# Changing a nanobody's interface with a Bola-like protein

The target is a Bola-like protein from Basidiomycota.

Target sequence: MAIDTTQLEAAIRNAIPVAHLEIEDQSSGCGESYAIILVSPAFEGKNTLARHRMVNEMLKNEIAQMHAFSQVCLYLP

Starting nanobody sequence: EVQLVESGGGLVQPGRSLTLSCAASGFTISGYVMGWYRQAPGKQRELVAAIGRRSPFYADSVKGRFTISRDNAKNSIYLQMNSLRPEDTALYYCAAIDRRNPDIDYWGQGTQVTVSS

Folding the sequences together gives this model.
């Protein structure tokens, strides 16, 4: 079962303040693999691993519906 | 051998412009989120601008003054810096971030920008 980009975007925006967000379906539109670029003020003071753990927890239900998920999580001052 | 080589830094007066270049070799930048970071003396390194596949994004302090661009054919990124201020003084680094392995994979050695009257 697949998740669409609208559902994924809504889940992200509900969970974290978003300064910039890009969502790419890497499965040619099948909704099975996503890569995101997420920029958030909530990442201030967190290293890459901490940011990724935070996102993985907040999106665990959505990620469970995918084959693959990758993320670039950035803080812009 | 993988390299990112920055160039274009220098000493300029406030209000002037500079263009930084970053040439990549040993890998193809098209698969990466490319970014410019800077580090001023006594401060932590901070992201200034980045570009993924499509949209660039910028720190608030440089919005409207700096423009990042990507030229995949030349395997390079650029930072056009306009209306430079003394607080922009820093060592500027080019970086490549692999979306699959979230650590910053590659750093350049940096190019110095000094804005002083």
């Amino acid at each position: 079962m697949a998740i669409d980009t609208t559902q994924l975007e809504a889940a992200i925006r509900n969970a974290i303040p978003v300064a910039h967000l890009e969502i790419e379906d890497q499965s040619s539109g099948c909704g099975e693999s996503y890569a995101i670029i997420l920029v958030s003020p909530a990442f201030e003071g967190k290293n890459t691993l901490a940011r990724h753990r935070m996102v993985n927890e907040m999106l665990k239900n959505e990620i469970a519906q995918m084959h693959a998920f990758s993320q670039v999580c950035l803080y812009l001052p | 051998e993988v390299q990112l080589v920055e160039s274009g830094g220098g000493l300029v007066q406030p209000g002037r412009s500079l263009t930084l270049s970053c040439a990549a070799s040993g890998f193809t930048i098209s698969g990466y989120v490319m970014g410019w970071y800077r580090q001023a003396p006594g401060k932590q390194r901070e992201l200034v601008a980045a570009i993924g596949r499509r949209s660039p994004f910028y720190a608030d302090s440089v919005k409207g003054r700096f423009t990042i661009s990507r030229d995949n054919a030349k395997n390079s990124i650029y930072l056009q810096m306009n209306s430079l201020r003394p607080e922009d003084t820093a060592l500027y680094y080019c970086a490549a971030i692999d979306r699959r392995n979230p650590d910053i994979d590659y750093w350049g050695q940096g190019t110095q920008v000094t804005v002083s009257s």

Every gain, loss and neutral effect described here is a computed estimate rather than a measurement, as is every structure.

## CDR2 and its surroundings

The first design makes the changes A59V/R99K in the nanobody (numbered sequentially along each chain), and predicted binding is reduced. In the parent, the best design so far, A59 in CDR2 rests against target P77, while R99 in CDR3 forms a salt bridge with target E24 and touches target V72. Valine adds bulk, and lysine keeps the charge but lacks arginine's broad, flat tip. The variant cannot be placed reliably on the target, and either change could be responsible.

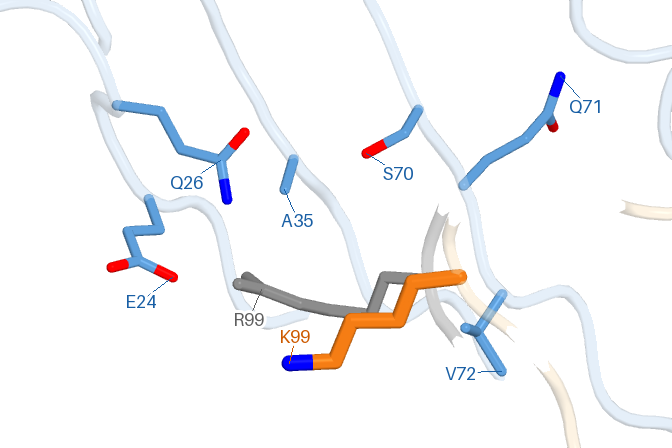
R99K is shown with the old side chain in gray, the new one in orange and target residues, including E24 and V72, in blue. Each close-up shows one of several predicted models, with close polar atoms joined by dashes; the text follows the consensus of the predictions, so the two can differ.

With R53K/S55K, predicted binding is essentially unchanged. The parent's R53 makes a salt bridge with target E24, and S55 has a backbone hydrogen bond to target E22. The two lysines only graze these glutamates, while binder R99 gains contact with target I37. The losses and the gain may offset each other, and the starting design remains the parent.

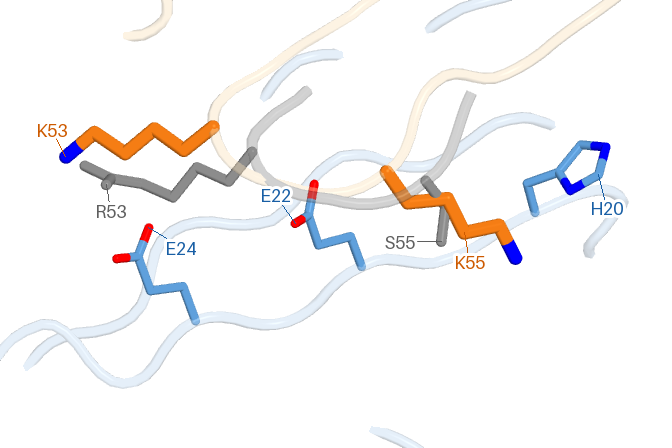
R53K/S55K is shown beside target H20, E22 and E24.

A59V on its own reduces predicted binding. Where alanine meets target P77, valine lies against target L76. Elsewhere, binder E46 loses target P77, binder L47 loses target L76, and binder S55 gives up its hydrogen bond to target E22. The branched side chain seems to unsettle the fit well beyond its own position.

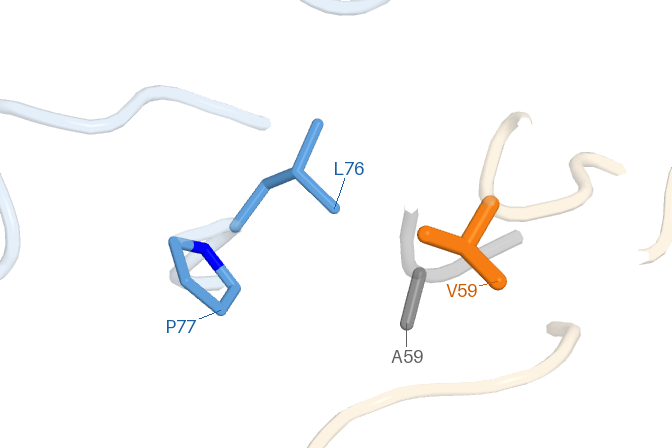
A59V is shown with target L76 and P77.

The next design carries G52L/A59Y, and its predicted binding is reduced. Binder G52 only brushes target I37 in the parent, and A59 sits against target P77. Both replacements are much larger, so crowding is plausible, but there is no dependable model of the complex to show where it would occur.

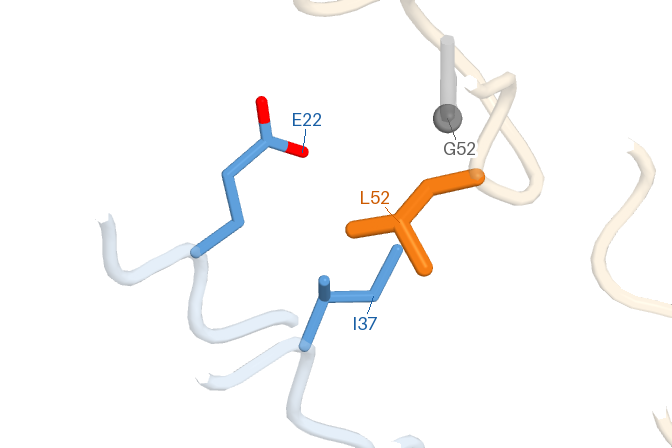
G52L is shown near target E22 and I37.

F57W greatly reduces predicted binding. The parent's F57 nestles among target H20, I37, V39, L74 and L76, a mostly hydrophobic patch on the target's strands. Tryptophan is also aromatic, but its double ring may be too large for a site that suits phenylalanine. This is an inference from the parent, since the variant's position on the target is uncertain.

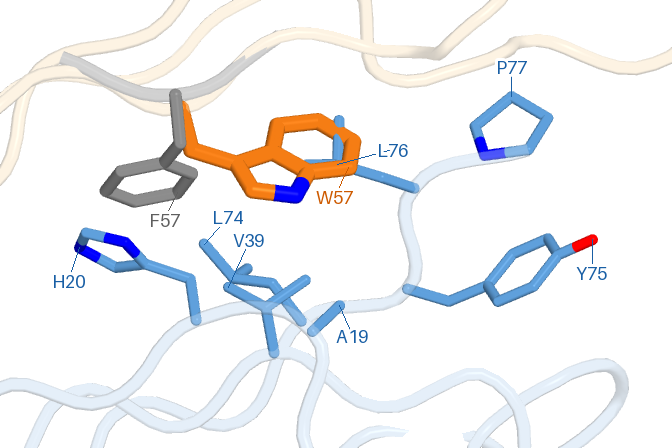
F57W is laid onto the parent's pose, among target residues including H20, V39, L74 and L76.

For V33E/S55G, predicted binding is sharply reduced. V33, in CDR1, normally lies against target I37 and V72, so glutamate would bring a charge onto a nonpolar surface. Glycine could also loosen CDR2 where S55 bonds to target E22. No trustworthy arrangement emerges for this design, and the two effects cannot be separated.

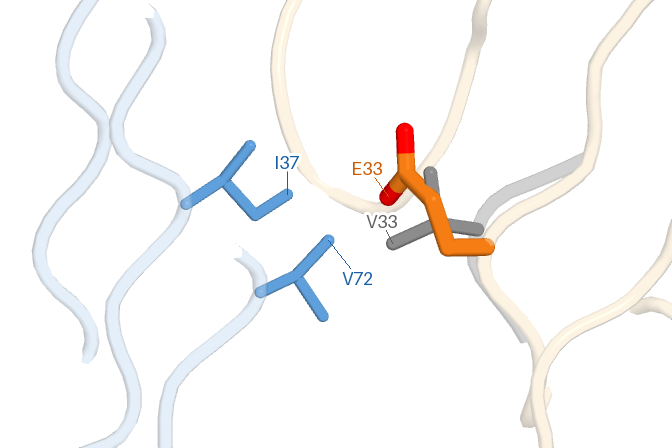
V33E is overlaid on the parent's pose beside target I37 and V72.

Combining F57Y/A59V leaves predicted binding greatly reduced. The drop is larger than with A59V alone, which suggests that tyrosine adds a cost of its own. Its hydroxyl would need both room and a hydrogen-bond partner in the patch around target I37, V39 and L74, although no reliable structure confirms this. As with tryptophan, enlarging the binder's F57 ring appears poorly tolerated.

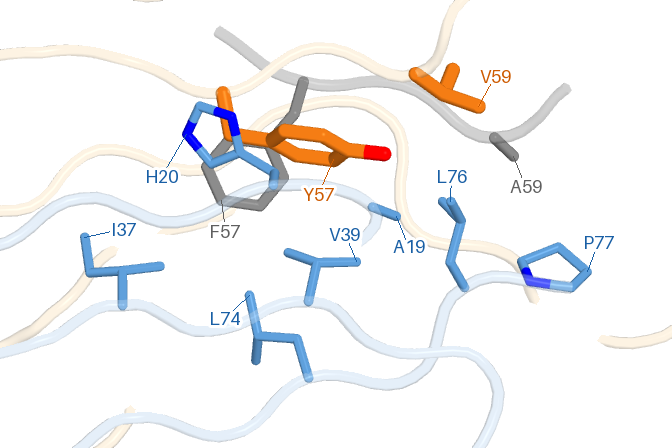
F57Y/A59V is shown with target residues including H20, I37, V39, L74, L76 and P77.

## CDR3 and the target's helix and strands

P102A leaves predicted binding about the same. Binder P102 touches T48 and H52 on a target helix. Alanine keeps only the contact with target H52, but neighboring binder D103 picks up a hydrogen bond to target T48, perhaps compensating. The proline ring therefore seems dispensable, though the change is not carried forward.

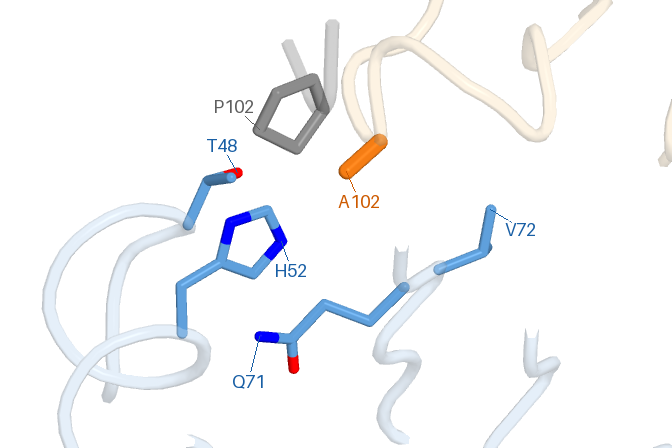
P102A is shown with target T48, H52, Q71 and V72.

With D98S, predicted binding is improved. The aspartate has no consistent contact with the target, the serine only skims target Q71 and V72, and binder E46 loses its contact with target P77. These contacts do not explain the gain. Removing a charge beside the interface may help, or CDR3 may settle differently. This design becomes the parent.

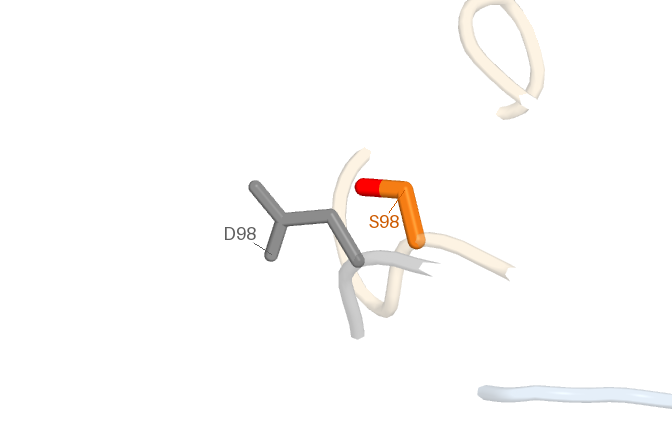
D98S is shown with no target residue close enough to be drawn.

Adding V33I/P102H to this parent reduces predicted binding. I33 touches target I37 and V72, just as valine does. P102, which in this parent meets target T48, L49 and H52, gives way to a histidine against target H52, S70 and Q71, and the nanobody shifts. Binder E46 and A59 reach target P77, and binder R54 reaches target E22. However, binder I97 leaves target V72, and binder R99 loses its backbone-to-backbone hydrogen bond with target Q71. The new contacts apparently fail to repay those CDR3 losses, though neither change can be singled out.

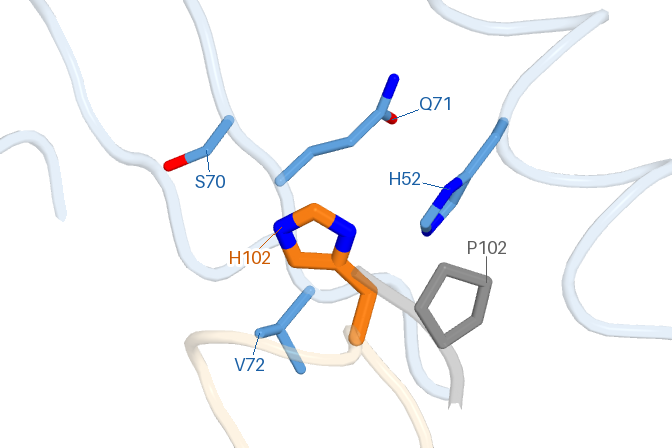
P102H is shown near target H52, S70, Q71 and V72, with the old binder laid onto the new pose.

The change I97R reduces predicted binding. Isoleucine covers the nonpolar side chains of target V72 and L74. Arginine retains only the first of these contacts and brings its positive charge close to target R51. Lost hydrophobic packing and repulsion between like charges probably both contribute.

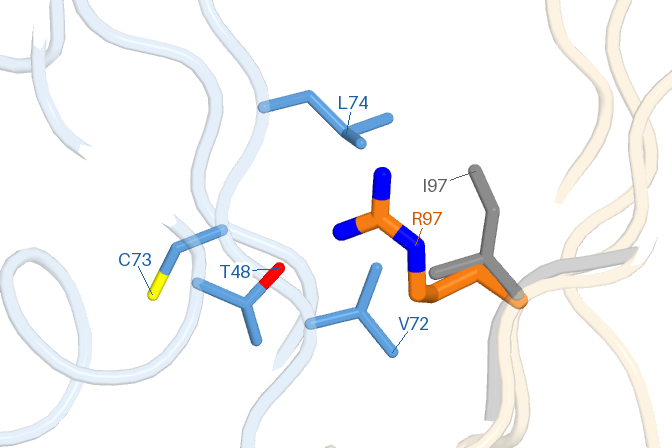
I97R is shown with target T48, V72, C73 and L74.

When the design carries P102F, predicted binding is strongly reduced. The compact proline fits against target T48, L49 and H52, whereas the phenylalanine variant has no well-defined placement. Taken with the neutral alanine and the setback in the histidine-containing design, this suggests limited room beside the target helix.

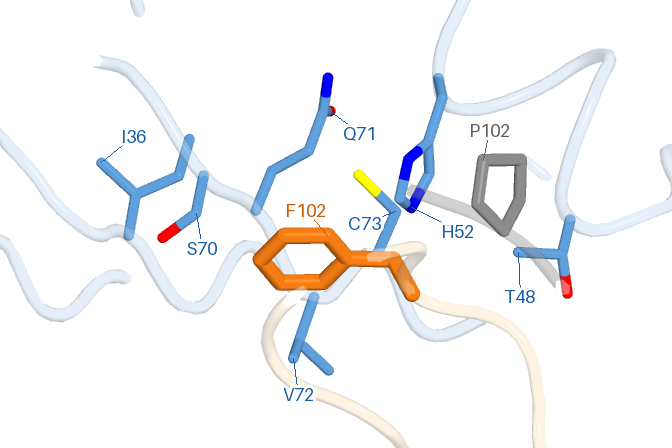
P102F is laid onto the parent's pose near target residues including T48, H52, S70 and Q71.

## CDR2 and CDR3 along the target's strands

R54L/S55G gives reduced predicted binding. Binder R54 scarcely reaches target E22, while L54 lies against it and makes a backbone hydrogen bond to it. G55, however, loses the hydrogen bond that serine makes with the same glutamate. Binder E46, A59 and D60 gain contacts with target P77, while binder V33 parts from target V72. A more flexible loop or the lost hydrophobic contact may outweigh the additions.

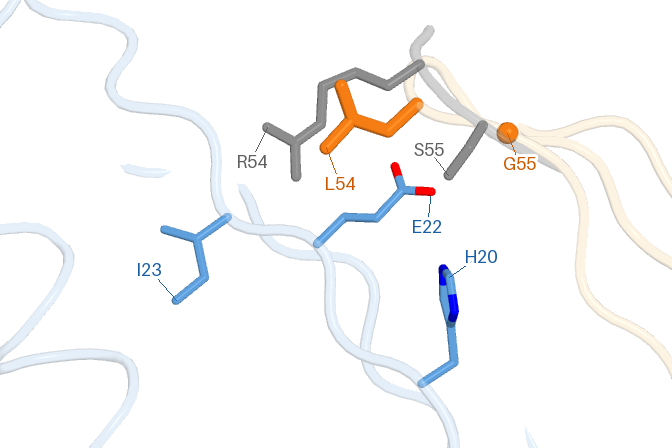
R54L/S55G is shown beside target H20, E22 and I23.

In the A50S/R99V design, predicted binding is greatly reduced. The parent's A50 makes only glancing contact with target L74, while R99 lies across target A35 and V72 and pairs its backbone with that of target Q71. Valine may be too short to cover this surface, and serine puts a polar group near a leucine. The modelled complex is too uncertain to distinguish these possibilities.

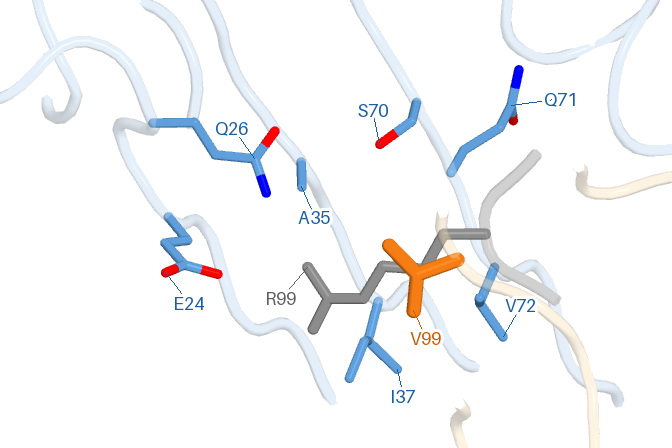
R99V is overlaid on the parent's pose, with target residues including E24, A35, Q71 and V72.

The pair R54L/R99Y improves predicted binding. L54 again rests on target E22 and makes a backbone hydrogen bond to it, this time with binder S55 retained, and binder R53 gains a backbone hydrogen bond to that glutamate too. Y99 keeps arginine's contacts with target A35 and V72 and also lies against target I37 and Q71. A broad aromatic ring plausibly suits this largely nonpolar strand surface. Neither change is tested alone, so the credit belongs to the pair, and both join D98S in the parent.

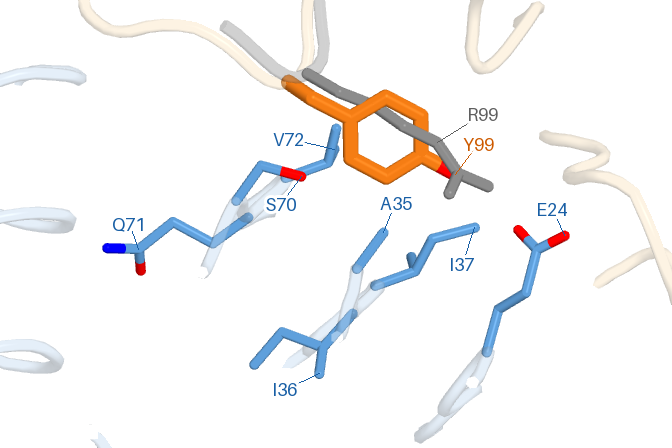
R99Y is shown among target residues including A35, I37, S70, Q71 and V72.

## The flank of CDR3

With D103E/I104E, predicted binding is improved. Neither binder position holds a lasting contact with the target before or after, so direct contacts offer no explanation. The first change lengthens an acidic side chain, and the second replaces a hydrophobic one with a charge. They might act through loop shape, solvation or longer-range electrostatics. Both are kept.

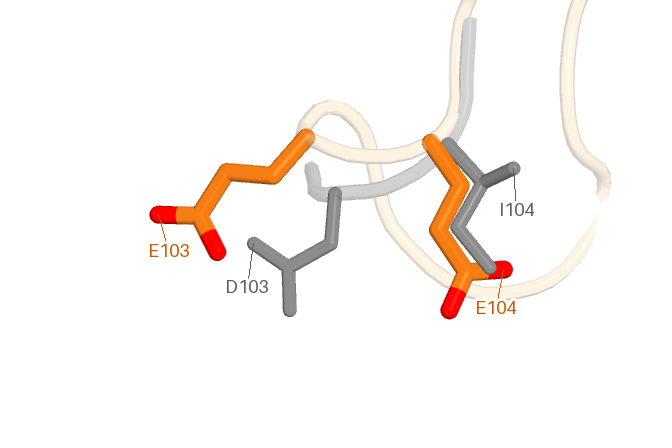
D103E/I104E is shown with no target residue near enough to be drawn.

## The interface as a whole

The best design overall carries R54L/D98S/R99Y/D103E/I104E. Its predicted binding is greatly improved over the starting nanobody, and its interface is modelled with confidence.

Final sequence: EVQLVESGGGLVQPGRSLTLSCAASGFTISGYVMGWYRQAPGKQRELVAAIGRLSPFYADSVKGRFTISRDNAKNSIYLQMNSLRPEDTALYYCAAISYRNPEEDYWGQGTQVTVSS

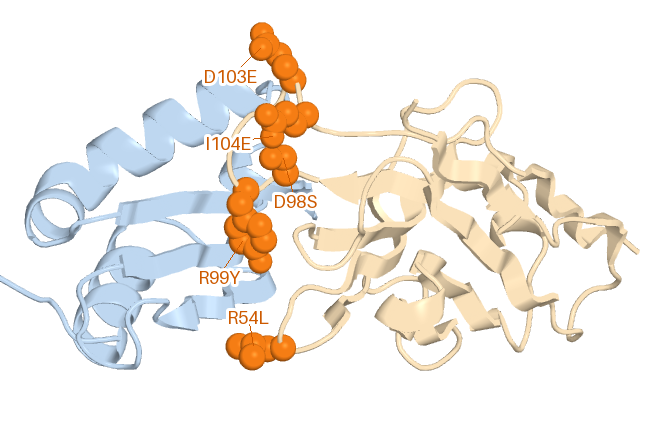
The whole final complex is shown with the target in pale blue, the binder in pale orange and the side chains that differ from the start as orange spheres.

The predictions favor a binder that covers the target's nonpolar strand surface with closely fitting hydrophobic side chains. Binder F57 sits on target H20, I37, V39 and L74, and framework residue L47 on target L74 and L76. Binder V33 spans target I37 and V72, with binder I97 also on V72. At position 99, the favored design has a tyrosine that spreads over target A35, I37, S70, Q71 and V72 while its backbone bonds to that of target Q71.

At the target's acidic edge, the favored arrangement has binder R53 in a salt bridge with target E24, and both R53 and L54 making backbone hydrogen bonds to target E22. Leucine at 54 is part of a gain alongside R99Y but part of a loss alongside S55G, so its context matters. Beside the target helix, the predictions prefer a small residue at binder position 102, either proline or alanine. They also favor serine at 98 and the glutamate pair at 103 and 104, showing that positions with little direct contact can still count.

The predictions argue against enlarging binder F57, adding bulk at 59 or 102, and placing a positive charge at 97 near target R51. On the weaker evidence of paired changes, they also discourage a charge at binder position 33, a large residue at 52, glycine at 55, and serine at 50 together with valine at 99.